# Changes to a nanobody against a putative restriction endonuclease domain

The target is a putative restriction endonuclease domain-containing protein from Pseudomonadota.

Target sequence: MRWAELCNDPLLRDLPGKVELNAYGTIELSPASTRHARLQAAIAQAFFQLPGGAAMTECAIVTQDGVRVPDVAWASPAFIARHGDSTPLPQAPEICVEVRSPSNTDEEMAMKTRAYLAAGAVEVWIVSEAGALQVFDADSEQPASRYGVRLALPAAAPR

Starting nanobody, numbered sequentially along its chain: QVKLEESGGGSVQAGGSLRLSCAASGHTIRSGIVGWFRQVPGKEREGVARILGIYGKTWYADSVRDRFTISQDNAKNTVYLQMNSLKLEDTAIYYCTLYRVTTGNSPGPPRVWGQGTQVTVSS

Co-folded model of the target and the binder:
């Protein structure tokens, strides 16, 4: 399955959540909650603190573990100059963010973290639905992002 | 092993109706995209209708829209194609296919095809 085929499939358009290709070439569907959507939007907004570049949602990236779509990404001006609007992106933007849903396992999050870092990301952020932030670089989990972005994530609410 | 068994084909006069069934075993239809394709000898196989099981979302080719209805019965693990107002150009072998989708990183081959069922529409 090629990414272009998915992009043009009317059955897969306008779904709630995101569509990816996994390492086996299988379509992977990730339904999303309203909480997930609110966190994603808040993170994208926080990237406006960075000097230049672009915040992106749902950009597709070629990785060793398939075509993966971070919930939010930030790309530097240099990245944009190099890769433009290529779809899928041949390399990961500098910051790739995954908002973790309750159904995600630690193994799934670790796989995506490795995939984005191997594809060229400087940092991968894992954000829980409670709003807890983990930051990983190529070496290990870090106590904070090197980019200095402050997050003001909305508090969890009862369902 | 995933298997698909089509049934319900046959001969019918133009304007008539048929209902095709695709019974799946070895995998749930809810966890996949079930499609009906058709092939006229000497021509390429064409998509007719598809259903994305987890959301119940449907798609139809323009040539069959408003005449054909795809539906699913999760209890029977079966997808149906209701074909109404049949035309001569609907004559073909109809194939059911299942493309597996996942909500996690899962291995396995993505597609299975049935053996096909003949639909013949006469004037």
């Amino acid at each position: 399955m090629r990414w272009a085929e998915l992009c043009n499939d009317p059955l897969l358009r306008d779904l709630p959540g995101k569509v990816e290709l996994n390492a086996y070439g299988t379509i992977e569907l990730s339904p999303a909650s309203t909480r997930h959507a609110r966190l994603q939007a808040a993170i994208a907004q926080a990237f406006f603190q960075l000097p230049g570049g672009a915040a992106m949602t749902e950009c597709a990236i070629v990785t060793q573990d398939g075509v993966r779509v971070p919930d939010v990404a930030w790309a530097s001006p240099a990245f944009i100059a190099r890769h433009g609007d290529s779809t899928p992106l041949p390399q990961a933007p500098e910051i790739c963010v995954e908002v973790r849903s309750p159904s995600n396992t630690d193994e799934e999050m670790a796989m995506k973290t490795r995939a984005y870092l191997a594809a060229g990301a400087v940092e991968v952020w894992i954000v829980s639905e409670a709003g807890a932030l983990q930051v990983f670089d190529a070496d290990s989990e870090q106590p904070a992002s090197r980019y200095g972005v402050r997050l003001a994530l909305p508090a969890a609410a009862p369902r | 092993q995933v298997k698909l068994e089509e049934s319900g084909g046959g001969s019918v006069q133009a304007g008539g109706s048929l209902r095709l069934s695709c019974a799946a075993s070895g995998h749930t239809i809810r966890s996949g995209i079930v499609g009906w394709f058709r092939q006229v000898p000497g021509k390429e196989r064409e998509g007719v209708a598809r259903i994305l099981g987890i959301y119940g979302k449907t798609w139809y080719a323009d040539s069959v829209r408003d005449r054909f209805t795809i539906s699913q019965d999760n209890a029977k693990n079966t997808v149906y194609l209701q074909m109404n107002s049949l035309k001569l150009e609907d004559t073909a072998i109809y194939y059911c296919t299942l493309y597996r989708v996942t909500t996690g990183n899962s291995p396995g081959p993505p597609r299975v095809w049935g053996q096909g069922t003949q639909v013949t529409v006469s004037s």

All structures and outcomes here come from computer predictions assessed at the interface, not from measurements.

Variant 1. Q: What happens when the binder's Lys57 changes to Asn in CDR2, and Pro107 to Gly in CDR3?
A: The variant is expected to be a weaker binder than the starting design. There, Lys57 hydrogen-bonds to the backbone of target Pro10 and Arg13, and Pro107 rests against target Tyr24. The variant cannot be placed reliably, so its contacts are unknown, and neither change can be blamed alone.

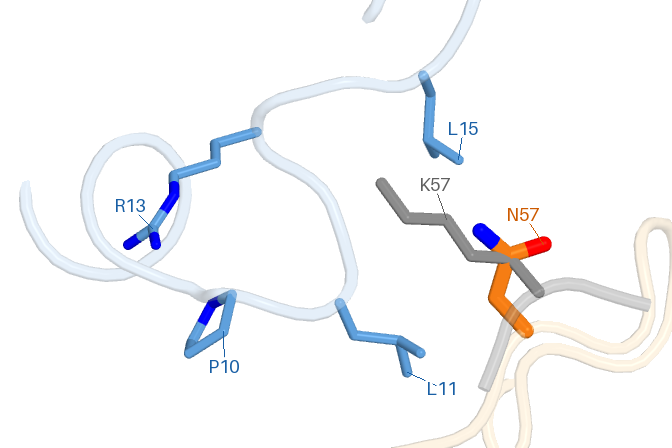
Lys57 to Asn near target Pro10, Leu11 and Arg13, with the old side chain gray, the new one orange and target residues blue. Only one of the repeated predictions is pictured each time, with dashes for its possible hydrogen bonds; the text counts only contacts that most of the models share.

Variant 2. Q: What about Leu52 to Trp in CDR2, with Thr103 to His in CDR3?
A: This pair is far inferior by the score. Leu52 nestles among target Leu11, Leu15 and Leu29, while Thr103 only grazes the surface. No dependable binding arrangement emerges; tryptophan may be too bulky for that leucine cluster, though histidine could contribute.

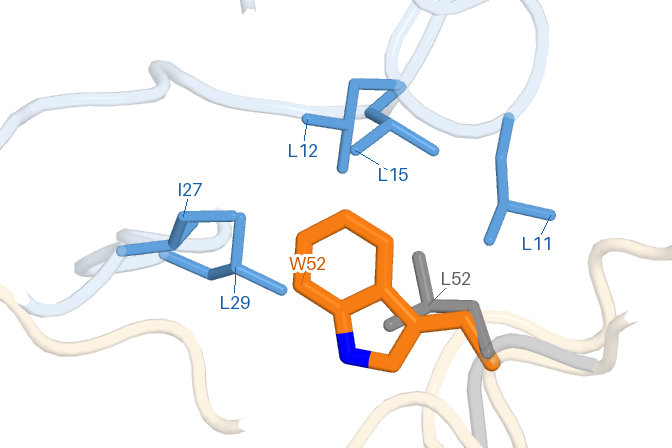
Leu52 to Trp, overlaid on the earlier pose, among target Leu11, Leu15 and Leu29.

Variant 3. Q: How do Tyr99 to Trp and Gly104 to Arg, both in CDR3, compare?
A: They score about level with the start, which is retained. Trp99 lies against target Met1 and Ile27 as tyrosine does, but lacks its hydrogen bond to the target's Gly25 backbone. Position 104 stays peripheral. New packing elsewhere in CDR3 may offset contacts lost by binder Tyr55.

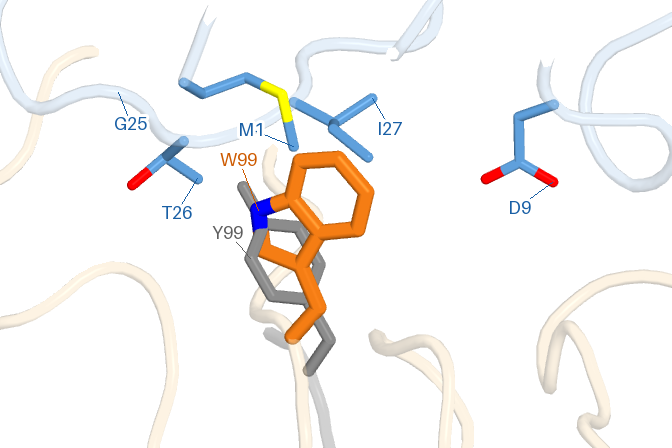
Tyr99 to Trp beside target Met1, Gly25 and Ile27.

Variant 4. Q: What follows from Trp59 to Val in CDR2 and Val101 to Arg in CDR3?
A: A much weaker binder is expected. Trp59 covers target Pro10, and Val101 meets target Ile27 and Leu29. The variant's placement is uncertain, but shrinking one nonpolar contact and putting a charge into another could both be costly.

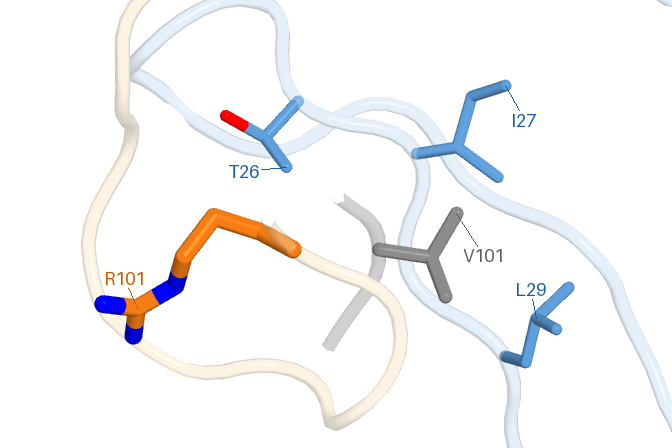
Val101 to Arg, overlaid on the earlier pose, near target Ile27 and Leu29.

Variant 5. Q: What do Thr102 to Met and Asn105 to Leu do in CDR3?
A: The score is essentially unchanged, and neither is kept. Of Thr102's backbone hydrogen bonds to target Ile27 and Leu29, Met102 retains the first and replaces the second with packing. Leu105 trades asparagine's hydrogen bonds with target Glu28 and Arg68 for contact with target Tyr24. Nonpolar gains seem to balance polar losses.

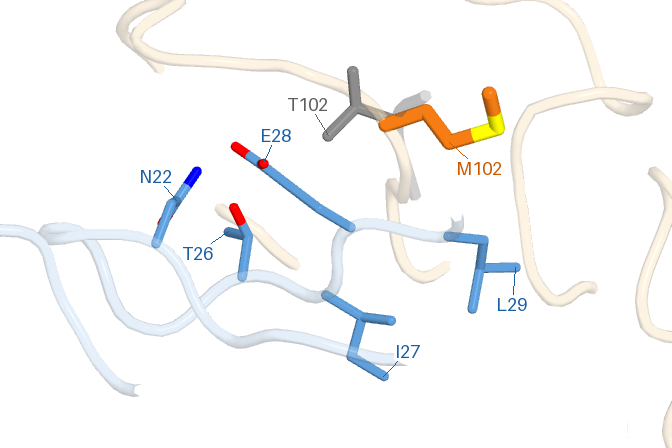
Thr102 to Met alongside target Ile27, Glu28 and Leu29.

Variant 6. Q: What is the effect of Ile33 to Leu in CDR1?
A: By the score, it is far inferior to the start. Ile33 presses against target Leu11, and with leucine the prediction finds no trustworthy fit. Since the two side chains match in size and are both hydrophobic, the position of the branch probably matters.

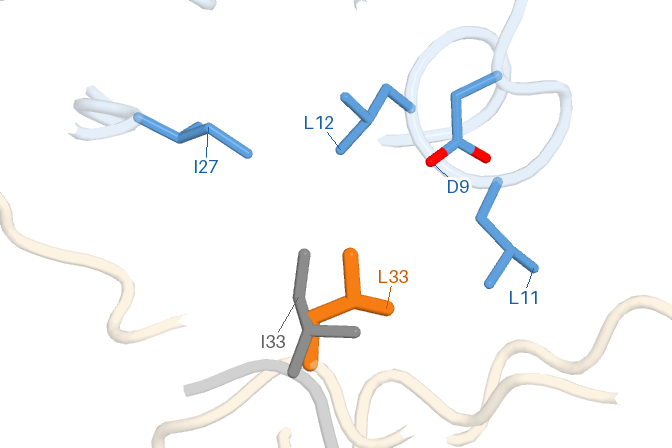
Ile33 to Leu near target Leu11, Leu12 and Ile27.

Variant 7. Q: How does Leu52 to Ala fare?
A: It is expected to be a much weaker binder. No reliable complex is predicted, and alanine is presumably too short to reach the three target leucines that Leu52 touches. Together with the tryptophan variant, this suggests a site suited to a medium-sized hydrophobic group.

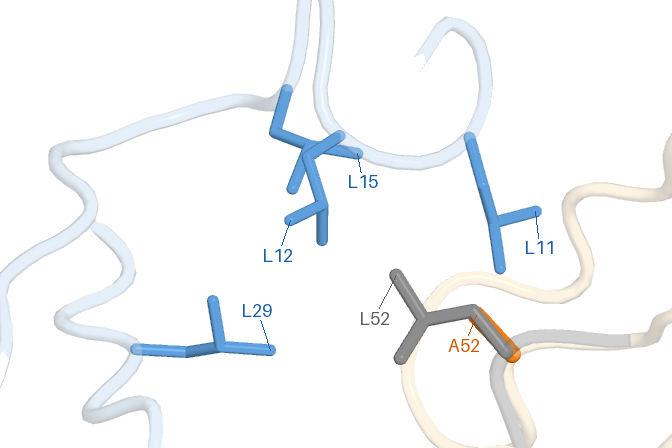
Leu52 to Ala, overlaid on the earlier pose, among target Leu11, Leu15 and Leu29.

Variant 8. Q: What comes of Ser106 to Phe and Pro107 to Ser in CDR3?
A: The variant is superior by the score and becomes the best design so far. Position 106, previously marginal, gains a backbone hydrogen bond to target Asn22, and Ser107 keeps proline's contact with target Tyr24. Binder Tyr99 and Arg100 add hydrogen bonds to the backbone of target Met1 and Ile27, respectively, while binder Leu52 and Tyr55 lose some contacts. The pair may let CDR3 settle better along the target strand.

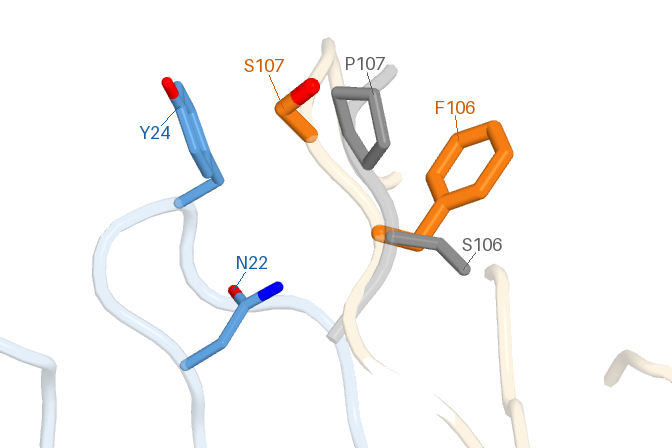
Ser106 to Phe and Pro107 to Ser beside target Asn22 and Tyr24.

Variant 9. Q: On that new base, what about Tyr55 to Phe and Lys57 to Arg in CDR2?
A: Weaker binding is expected. Phe55 preserves the ring's packing against target Leu15 and Pro16. Arg57 still bonds to the backbone of target Arg13, but its other hydrogen bond moves from target Pro10 to Leu11. These small differences do not clearly explain the decline.

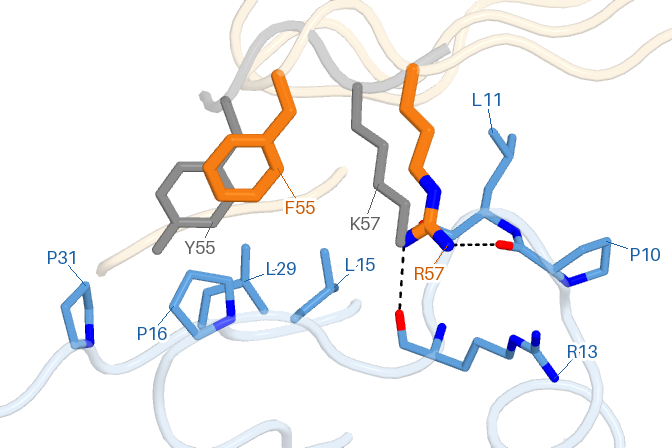
Tyr55 to Phe and Lys57 to Arg near target Leu11, Arg13, Leu15 and Pro16.

Variant 10. Q: What results from Arg50 to Tyr in CDR2 and Gly104 to Leu in CDR3?
A: The score puts this far below the best design so far. Arg50 forms a salt bridge with target Asp9 and leans on target Leu11, whereas Gly104 only brushes target Glu28. The new contacts cannot be determined. Losing arginine's charge and hydrogen-bonding reach is a plausible cause, though leucine may also disturb CDR3.

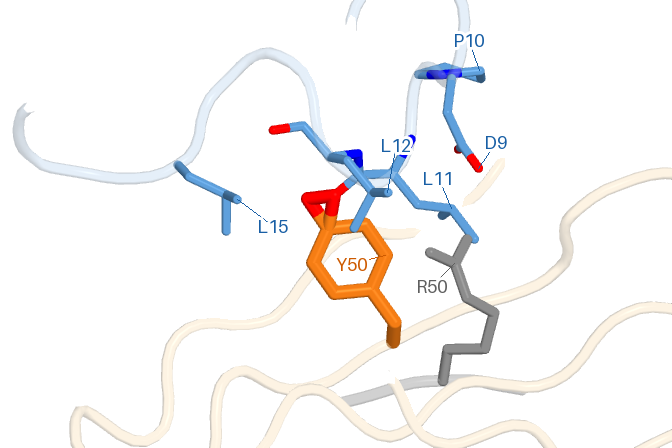
Arg50 to Tyr near target Asp9, Pro10 and Leu11.

Variant 11. Q: What does Val101 to Trp do by itself?
A: It is expected to make a much weaker binder. Valine fits against target Ile27 and Leu29, and tryptophan leaves the complex without a convincing arrangement. As the arginine variant also fares badly, space here is probably limited, even for a hydrophobic residue.

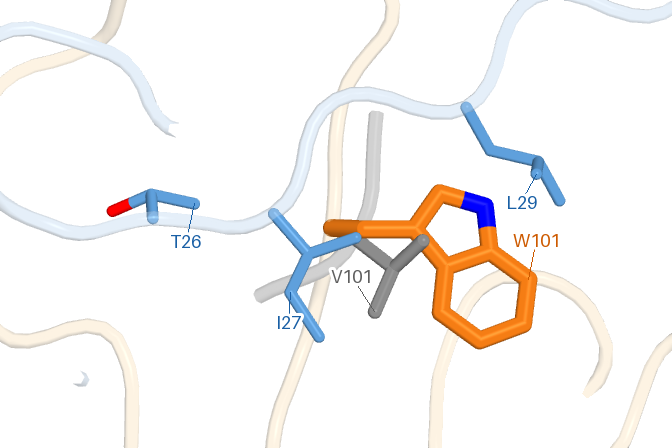
Val101 to Trp beside target Thr26, Ile27 and Leu29.

Variant 12. Q: How do Ile51 to Glu and Leu52 to Phe play out in CDR2?
A: They are inferior by the score. Position 51 hardly meets the target either way. Phe52 keeps target Leu15 but exchanges Leu11 for Leu12. Binder Ile33 also loses target Leu11, and binder Lys57 and Arg100 each lose a hydrogen bond. The larger ring may displace its neighbors, although glutamate's share is unknown.

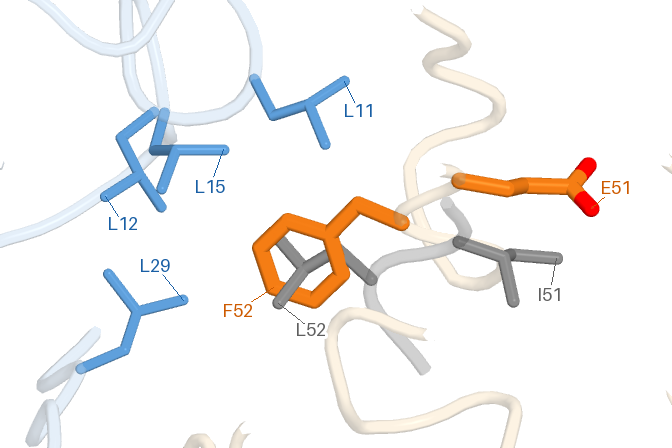
Ile51 to Glu and Leu52 to Phe near target Leu11, Leu12 and Leu15.

Variant 13. Q: What happens with Lys57 to Asp alone?
A: A stronger binder is expected, and the change is carried forward. Aspartate gives up lysine's hydrogen bonds to the target backbone and only skims target Asp14 and Pro16. The binder shifts: its framework Phe37 now meets target Pro10 and Leu11, its Ile33 moves from target Leu11 to Leu15, and its Arg50 leaves target Asp9. The benefit probably comes from this repositioning more than from aspartate's own contacts.

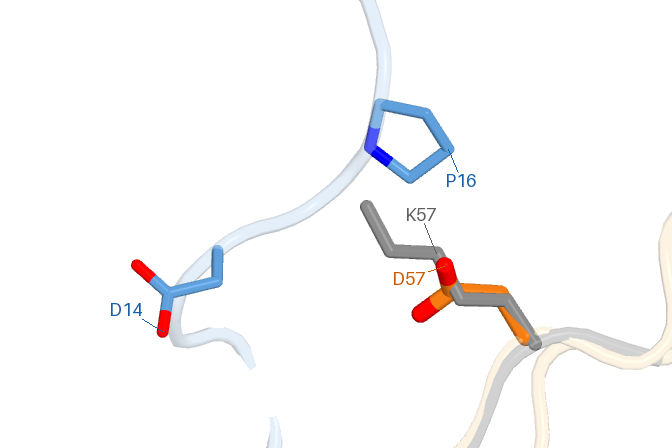
Lys57 to Asp near target Asp14 and Pro16, with the old binder overlaid on the new pose.

Variant 14. Q: What about adding Gly32 to Ala in CDR1 and Gly56 to Ser in CDR2?
A: The result is superior by the score, and both changes stay. Neither position holds a steady contact with the target before or after. Binder Tyr55 gains packing against target Pro16, while binder Asn105 loses target Tyr24. Replacing flexible glycines may steady the loops, but the contacts alone do not explain the gain.

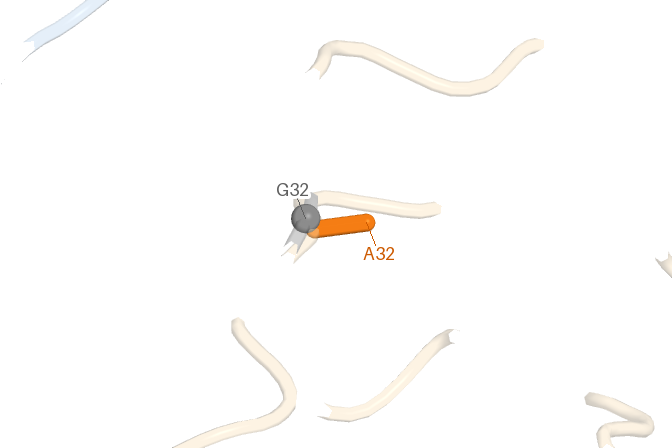
Gly32 to Ala, with no target residue close enough to be drawn.

Variant 15. Q: How do Arg50 to Lys in CDR2 and Thr97 to Gln in CDR3 compare?
A: The variant is expected to bind much more weakly than the best design so far. There, Arg50 hydrogen-bonds to the backbone of target Leu11 and Arg13. Lys50 instead forms a salt bridge with target Asp9, and Gln97 loses threonine's faint touch on target Leu11. The binder shifts, gaining CDR3 hydrogen bonds but losing packing by Ile33 and Phe37. Arginine's branched tip may provide an anchor that charge alone cannot, though the two changes are not separated.

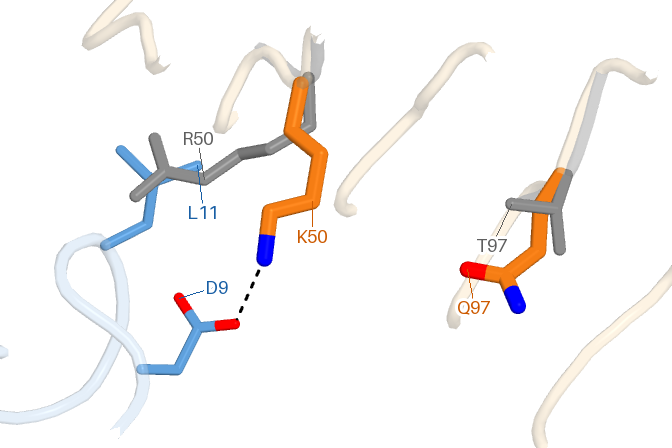
Arg50 to Lys and Thr97 to Gln near target Asp9 and Leu11, with the old binder overlaid on the new pose.

The best design overall is variant 14, carrying Gly32 to Ala, Gly56 to Ser, Lys57 to Asp, Ser106 to Phe and Pro107 to Ser. It is far superior to the start by the score, and its interface is predicted with confidence.

Final sequence: QVKLEESGGGSVQAGGSLRLSCAASGHTIRSAIVGWFRQVPGKEREGVARILGIYSDTWYADSVRDRFTISQDNAKNTVYLQMNSLKLEDTAIYYCTLYRVTTGNFSGPPRVWGQGTQVTVSS

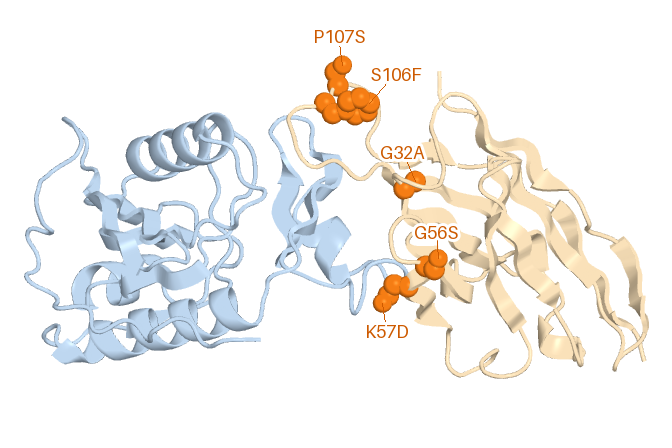
The final complex, with the target pale blue, the binder pale orange and side chains that differ from the start as orange spheres.

Against this target, the predictions favor closely fitted hydrophobic side chains. Binder Ile33, Leu52 and Val101 together cover target Leu12, Leu15, Pro16, Ile27 and Leu29. Aromatic rings extend the patch: binder Phe37 and Trp59 lie on target Pro10 and Leu11, binder Tyr55 on target Pro16 and Pro31, and binder Tyr99 against target Met1, Leu11, Leu12 and Ile27.

For polar contacts, they favor arginine at binder position 50 to reach the target backbone, and a CDR3 whose backbone bonds to target Ile27 and Asn22 through Thr102 and Gly104. Target Asp9 is met by binder Tyr99 and Arg111. Binder Asp57 and the pairs Ala32 with Ser56 and Phe106 with Ser107 appear to help mainly through orientation and loop shape.

The predictions argue against leucine at binder position 33, alanine at 52 and tryptophan at 101. With less certainty, because the changes come in pairs, they also argue against aromatic rings at 52, arginine at 101, a small residue at 59 and replacing Arg50.